The target is a STAS/SEC14 domain-containing protein from Desulfovibrionaceae.

Target sequence: MSFDLLFEIRDGYVVGVVTGVIDTPEELLRKIRTMVHKGLDSHLTRFLMDERGLELRLDPHDIIQVADLLEEHNIQSMGGRSACLCNPRLMEQYRACETVYHNRSLSYRVFEREEEAVAWLMR

Starting minibinder sequence: SLEELMEEYDRLLEQASPSDYEFRVEDGGDDDGSSSFERVRFRSSRNPELWRRIDNLFFRIIEELNKQ

Predicted complex (target, then binder):
């Protein structure tokens, strides 16, 4: 399928607003790679991912496949943080993503409210 | 070098444009030009080999960064 990614640079973090559909692990990797690349260009390692407009159509195996690939290539050693806002209907799925990423030393948390996400991201 | 890897990564992204990847700088509706947003759109891949090369370069970039 297709998705759009809109960037905004804020003081101390990058915002990525994601809309559309992600239904393959390759598309998820493209989103992640694009955000990391934007962070490198901006000298930032903290991300606010606004995915409230994203339909994430991935099963747990797809998420694990991407997370394994990130771990294999030592993305966790960059020391970044990612705070995520999701469609409330998908919260259970996004909470499962927290566990998958946490088990691989990837700093990622899901929030319902932007102010909570930013507070954690900047702590 | 890290610089050379990042230049090649950007070059490969240009090859994926516009069929699989579109990059735009958009105004946030502010006429003074102080607000702008960068937008990318990703489509279903029509060139999986090019994207594999892009992914490989990205991971090499990360490996070089971790050496520093």
């Amino acid at each position: 399928m297709s998705f759009d990614l809109l960037f905004e640079i804020r003081d101390g973090y990058v915002v990525g607003v994601v809309t559309g559909v992600i239904d393959t692990p390759e598309e998820l990797l493209r989103k992640i790679r694009t955000m990391v690349h934007k962070g490198l260009d901006s000298h930032l390692t903290r991300f606010l991912m606004d995915e409230r407009g994203l339909e994430l159509r991935l099963d747990p195996h797809d998420i694990i496949q991407v997370a394994d690939l990130l771990e294999e290539h030592n993305i966790q050693s960059m020391g970044g943080r990612s705070a995520c806002l999701c469609n409330p209907r998908l919260m259970e799925q996004y909470r499962a993503c927290e566990t998958v990423y946490h088990n691989r030393s990837l700093s990622y948390r899901v929030f319902e409210r932007e102010e909570e996400a930013v507070a954690w991201l900047m702590r | 070098s890290l610089e050379e890897l990042m230049e090649e990564y950007d070059r490969l992204l240009e090859q994926a444009s516009p069929s699989d990847y579109e990059f735009r700088v958009e105004d946030g509706g502010d006429d003074d030009g102080s607000s702008s947003f960068e937008r990318v759109r990703f489509r279903s891949s029509r060139n999986p080999e090019l994207w594999r090369r892009i992914d490989n370069l990205f991971f090499r970039i990360i490996e070089e960064l971790n050496k520093q």

Every structure described here was computed, and every gain, loss or lack of change is a prediction rather than a measurement.

## Design 1: N66H

Binder residue N66, near the end of the second helix, made a hydrogen bond to the backbone of target N74. Replacing it with histidine weakened the modelled interaction, so the starting design remained the current lead.

H66 kept the hydrogen bond and added packing against target N74 and S77. Elsewhere, binder S44 lost its hydrogen bonds to target M1. That distant loss may have outweighed the extra packing, but the local contacts do not explain the decline.

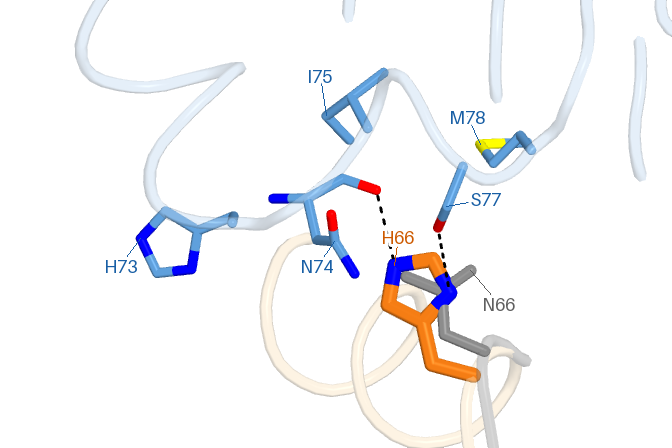
N66H near target H73, N74, I75, S77 and M78, with the old side chain in gray, the new one in orange and target residues in blue. Only one of the repeated predictions is pictured each time, with dashes for its possible hydrogen bonds; some don't hold up in repeat predictions, and the text doesn't count them.

## Design 2: V40I

V40 lay in the binder's second strand, where it paired backbone to backbone with target L5. The calculation strongly favored isoleucine here, and V40I became the current lead.

I40 preserved the pairing and also reached target F7. Other binder residues gained contacts too: Y9 hydrogen-bonded to target H37, F42 packed against L5 and F59 against I75, although S44 lost its backbone pairing with M1. Isoleucine shares valine's strand-friendly branched shape, and its extra carbon probably filled a hydrophobic space beside F7.

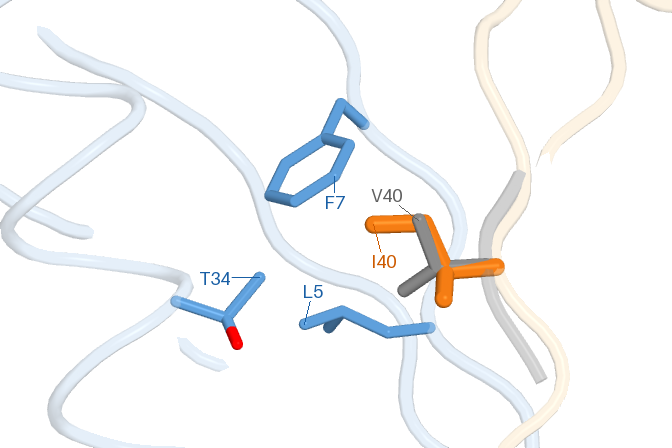
V40I with target residues L5, F7 and T34.

## Design 3: F58L

In the binder's second helix, F58 rested against target R33, V36 and I75. With leucine in its place, the modelled interaction became much weaker, and the substitution was dropped.

The calculation could not place this binder on the target with confidence, so there were no new contacts to interpret. Leucine is hydrophobic too, which suggests that the site depended on the reach and flat face of the aromatic ring.

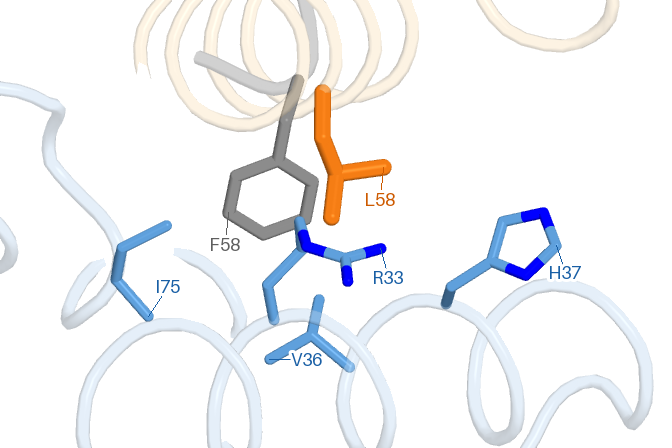
F58L with target residues R33, V36, H37 and I75.

## Design 4: N66R

This design put arginine in place of binder N66, the helix residue hydrogen-bonded to the target's N74 backbone. It was heavily disfavored by the calculation, and V40I stayed the current lead.

R66 lay against N74 without making the hydrogen bond. Also gone were the hydrogen bonds from binder Y9 and E63 to target H37 and H73, respectively, and the packing of binder F42 on target L5. The long, charged side chain found no salt-bridge partner and may have unsettled the wider fit.

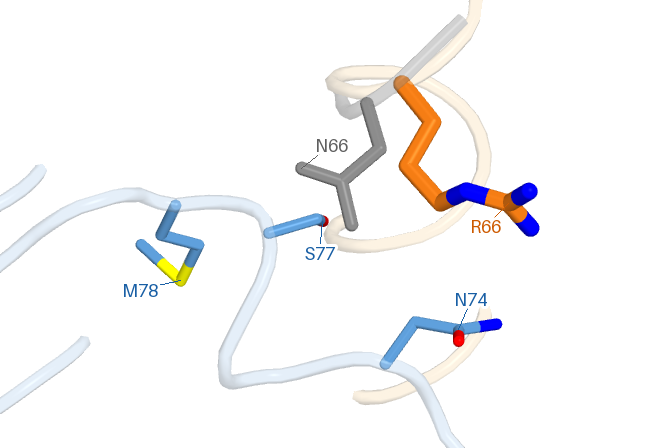
N66R with target residues N74, S77 and M78.

## Design 5: E38A

Binder E38, in the second strand, paired with the backbone of target F7, packed against that residue and formed a salt bridge with target K38. Shortening it to alanine made the modelled interaction far weaker, so the glutamate was retained.

A38 still made the backbone pairing and touched F7. Only the salt bridge disappeared, making the attraction to the target's lysine the likeliest reason that glutamate did better.

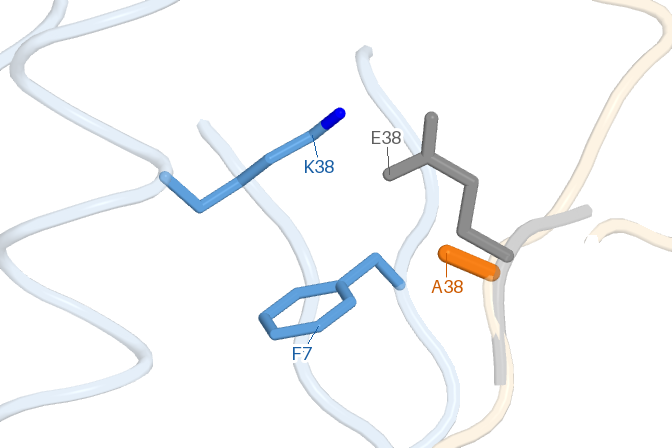
E38A with target residues F7 and K38.

## Design 6: S36T

S36, also in the binder's second strand, had no consistent contact with the target. Threonine left the modelled interaction essentially unchanged and was not carried forward.

T36 made no lasting contact either. Threonine generally suits strands, but its added methyl group apparently had nothing on the target to engage.

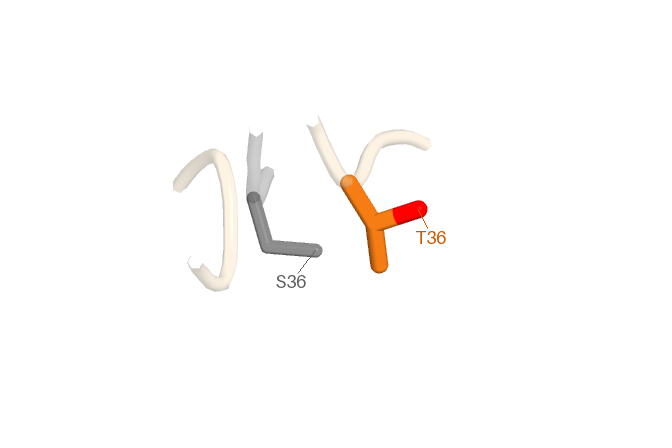
S36T, with no target residue near enough to be drawn.

## Design 7: F42I

Binder F42 paired with the backbone of target F3, while its ring sat among target F3, L5, R30 and T34. The calculation strongly disfavored a switch to isoleucine, and the current lead stood.

I42 held on to the pairing and the contacts with F3, R30 and T34, but no longer reached L5. Binder S44 regained its backbone bond to target M1, while binder Y9 lost its hydrogen bond to target H37. The smaller side chain probably underfilled this space between the target's strand and helix.

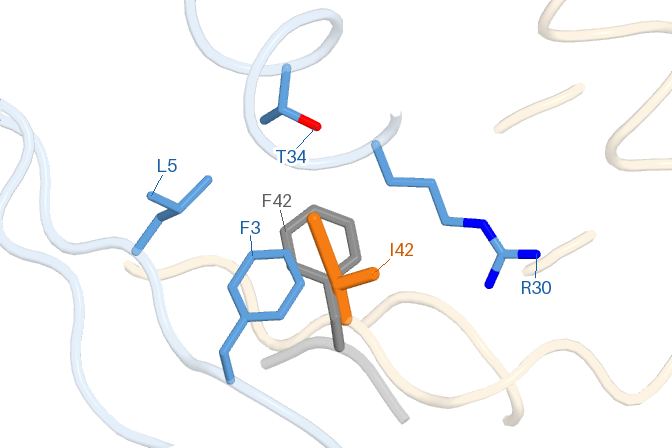
F42I with target residues F3, L5, R30 and T34.

## Design 8: N66F

Here phenylalanine replaced binder N66, whose contact was the hydrogen bond to the backbone of target N74. The modelled interaction came out about as strong as before, and asparagine stayed in the current lead.

F66 could not make that bond and packed against target L40 and M78 instead, while binder F58 lost touch with target I75. The hydrophobic gain may have roughly offset these losses. Together with the histidine and arginine results, this suggested that the hydrogen bond was neither essential nor sufficient, and that added bulk alone brought no benefit.

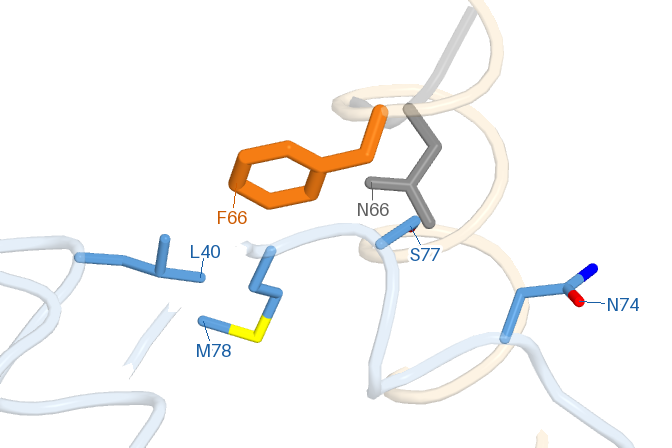
N66F with target residues L40, N74, S77 and M78.

## Design 9: E38K

This substitution reversed the charge of binder E38, the strand residue that contacted target F7 and formed a salt bridge with target K38. The modelled interaction weakened sharply, and the design was set aside.

No reliable bound arrangement emerged. A lysine here would be expected to repel the target's lysine as well as remove the salt bridge. Like the alanine result, this pointed to a preference for negative charge at this position.

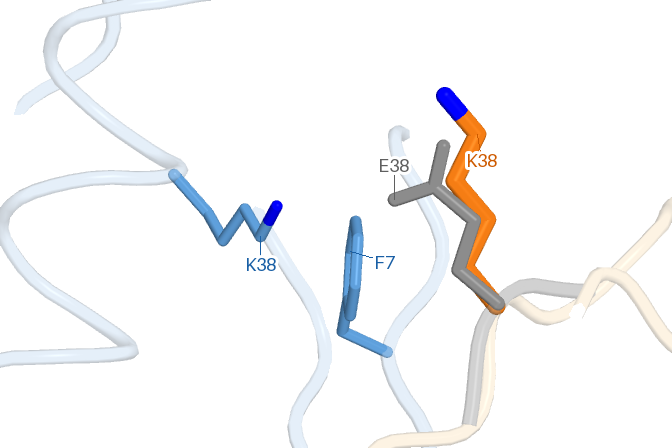
E38K with target residues F7 and K38.

## Design 10: R39H

R39, in the binder's second strand, formed a salt bridge with target D4 and lay against L6. Histidine was disfavored by a wide margin in the calculation, leaving the current lead in place.

H39 packed against both D4 and L6, but offered D4 a hydrogen bond instead of a salt bridge. The bond between binder Y9 and target H37 was also lost. Histidine is shorter than arginine and mostly uncharged at neutral pH, so it was probably a poorer partner for the aspartate.

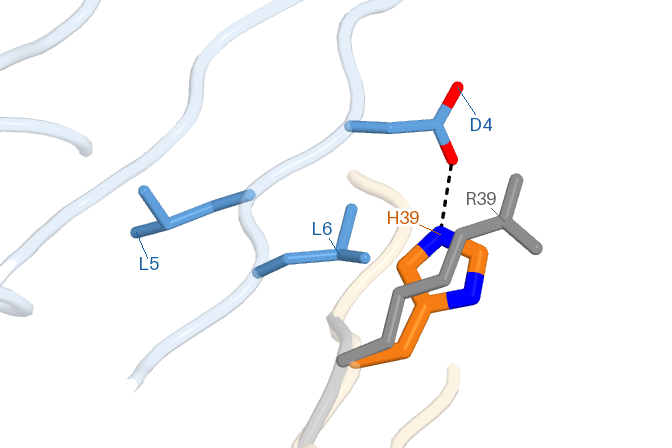
R39H with target residues D4, L5 and L6.

## Design 11: Y9Q

From the binder's first helix, Y9 hydrogen-bonded to target R33 and H37 and packed against H37. Glutamine gave a much weaker modelled interaction and was not kept.

Q9 only grazed those two residues, and binder F59 lost its contact with target I75. Although glutamine can form hydrogen bonds, it lacks the rigid ring that likely provided a packing surface and held tyrosine's hydroxyl within reach of the target.

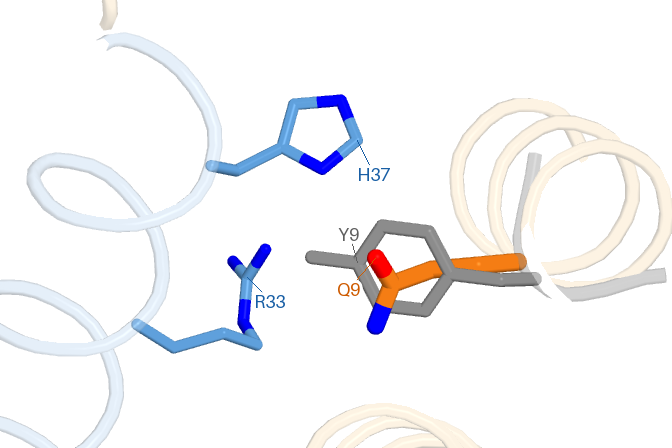
Y9Q with target residues R33 and H37.

## Design 12: I54V

I54, in the binder's second helix, packed against target R33. When it was trimmed to valine, the modelled interaction grew far weaker, so isoleucine stayed.

V54 still touched R33, and the losses appeared elsewhere: binder Y9 with target H37, binder R39 with target L6, and binder W51 with target R30. The missing carbon may have supported neighboring side chains, and valine is less suited to helices, but the local contact alone does not account for so large an effect.

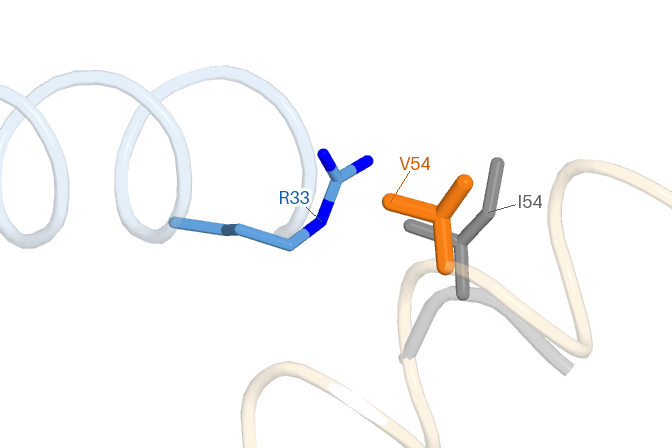
I54V with target residue R33.

## Design 13: W51E

Binder W51, in the second helix, laid its large ring against target R30 and R33. Exchanging it for glutamate strengthened the modelled interaction, and V40I + W51E became the current lead.

E51 still packed against R30 and formed salt bridges with both arginines. Binder D20 and Y21 gained hydrogen bonds to target R30, and binder M6 met target H37. In return, binder Y9 lost its bond to H37, and binder F59 and I62 lost contact with target I75. This positive patch apparently suited a complementary charge better than an aromatic ring, and the smaller side chain may have let other binder residues approach R30.

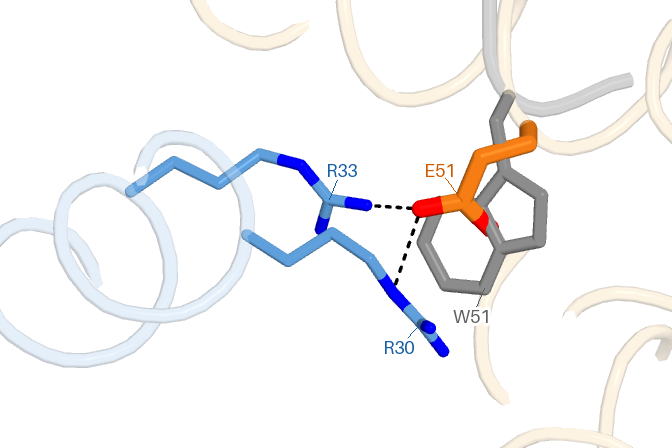
W51E with target residues R30 and R33.

## Design 14: F59L

F59, in the binder's second helix, was in contact with target L29, L69, L70 and H73. The calculation came down firmly against leucine, and the current lead was unchanged.

L59 touched only L69 and H73. Binder Y21 also lost its hydrogen bond to target R30, and binder F58 its packing on I75. New contacts from binder D10, I62 and E63 to target H37, I75 and H73, respectively, did not compensate. The full ring was probably needed to span this leucine-rich surface.

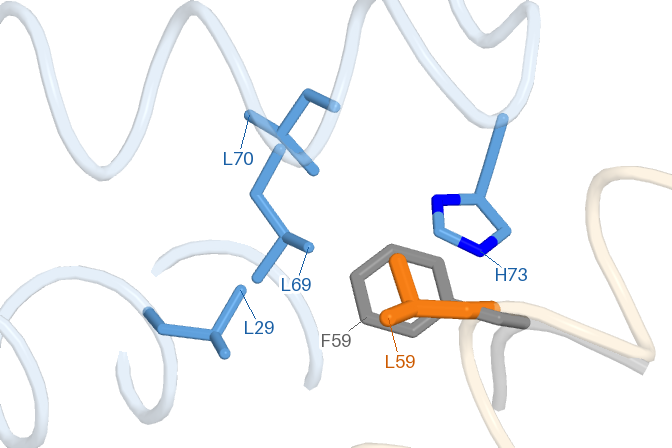
F59L with target residues L29, L69, L70 and H73.

## Design 15: F37Y

In the binder's second strand, F37 rested on target L6 and E8. Tyrosine was neither favored nor disfavored by the calculation, so phenylalanine was kept.

Y37 packed against the same residues. The shared ring presumably did the work, with the added hydroxyl finding no hydrogen-bond partner on the target.

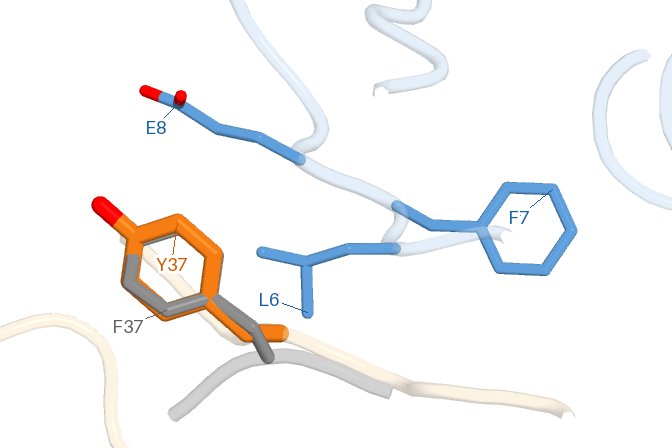
F37Y with target residues L6, F7 and E8.

## Design 16: S35T

Binder S35 sat in the loop before the second strand and had no regular contact with the target. A threonine there made little difference to the modelled interaction and was not adopted.

T35 also stayed clear of the target, which likely explains why so conservative a change went unnoticed.

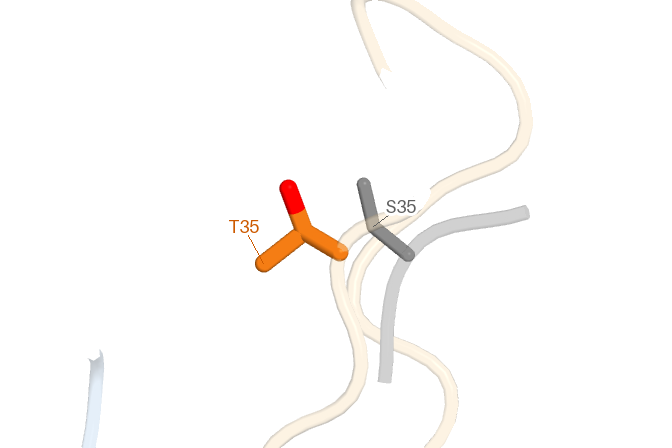
S35T, for which no target residue lies close enough to show.

## What this target wants from a binder

The best design overall was V40I + W51E. It had a confidently predicted interface and a much stronger modelled interaction than the starting design.

Final sequence: SLEELMEEYDRLLEQASPSDYEFRVEDGGDDDGSSSFERIRFRSSRNPELERRIDNLFFRIIEELNKQ

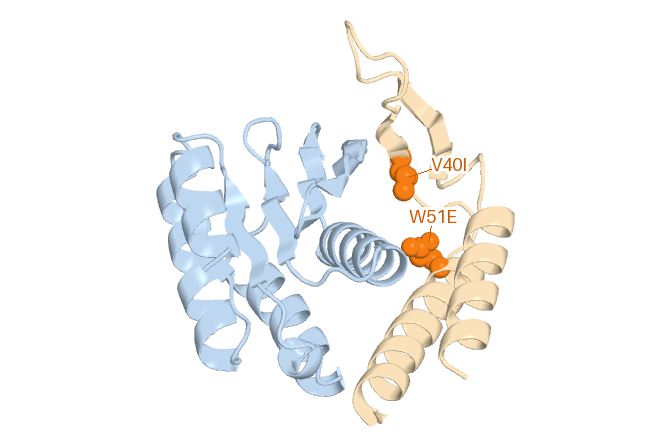
The whole final complex, with the target in pale blue, the binder in pale orange and the side chains that differ from the start as orange spheres.

The predictions favored a binder strand that paired with the target's backbone at F3, L5 and F7, supported by well-fitted side chains. Isoleucine at binder position 40 reached target F7, and phenylalanine at 42 filled the space beside L5. Charge also mattered along this strand, with glutamate at binder position 38 facing target K38 and arginine at 39 facing D4.

On the target's helices, the calculation preferred an acidic residue at binder position 51, next to target R30 and R33. It also favored keeping binder Y9 against target R33 and H37, I54 against R33, and the rings of F58 and F59 against the hydrophobic surfaces around target V36, I75, L29, L69 and L70.

The changes to avoid, by these predictions, were shrinking binder residues 9, 42, 54, 58 or 59, removing the charge at 38 or 39, reversing it at 38, and placing histidine or arginine at 66. Threonine at 35 or 36, tyrosine at 37 and phenylalanine at 66 were tolerated but brought no predicted gain.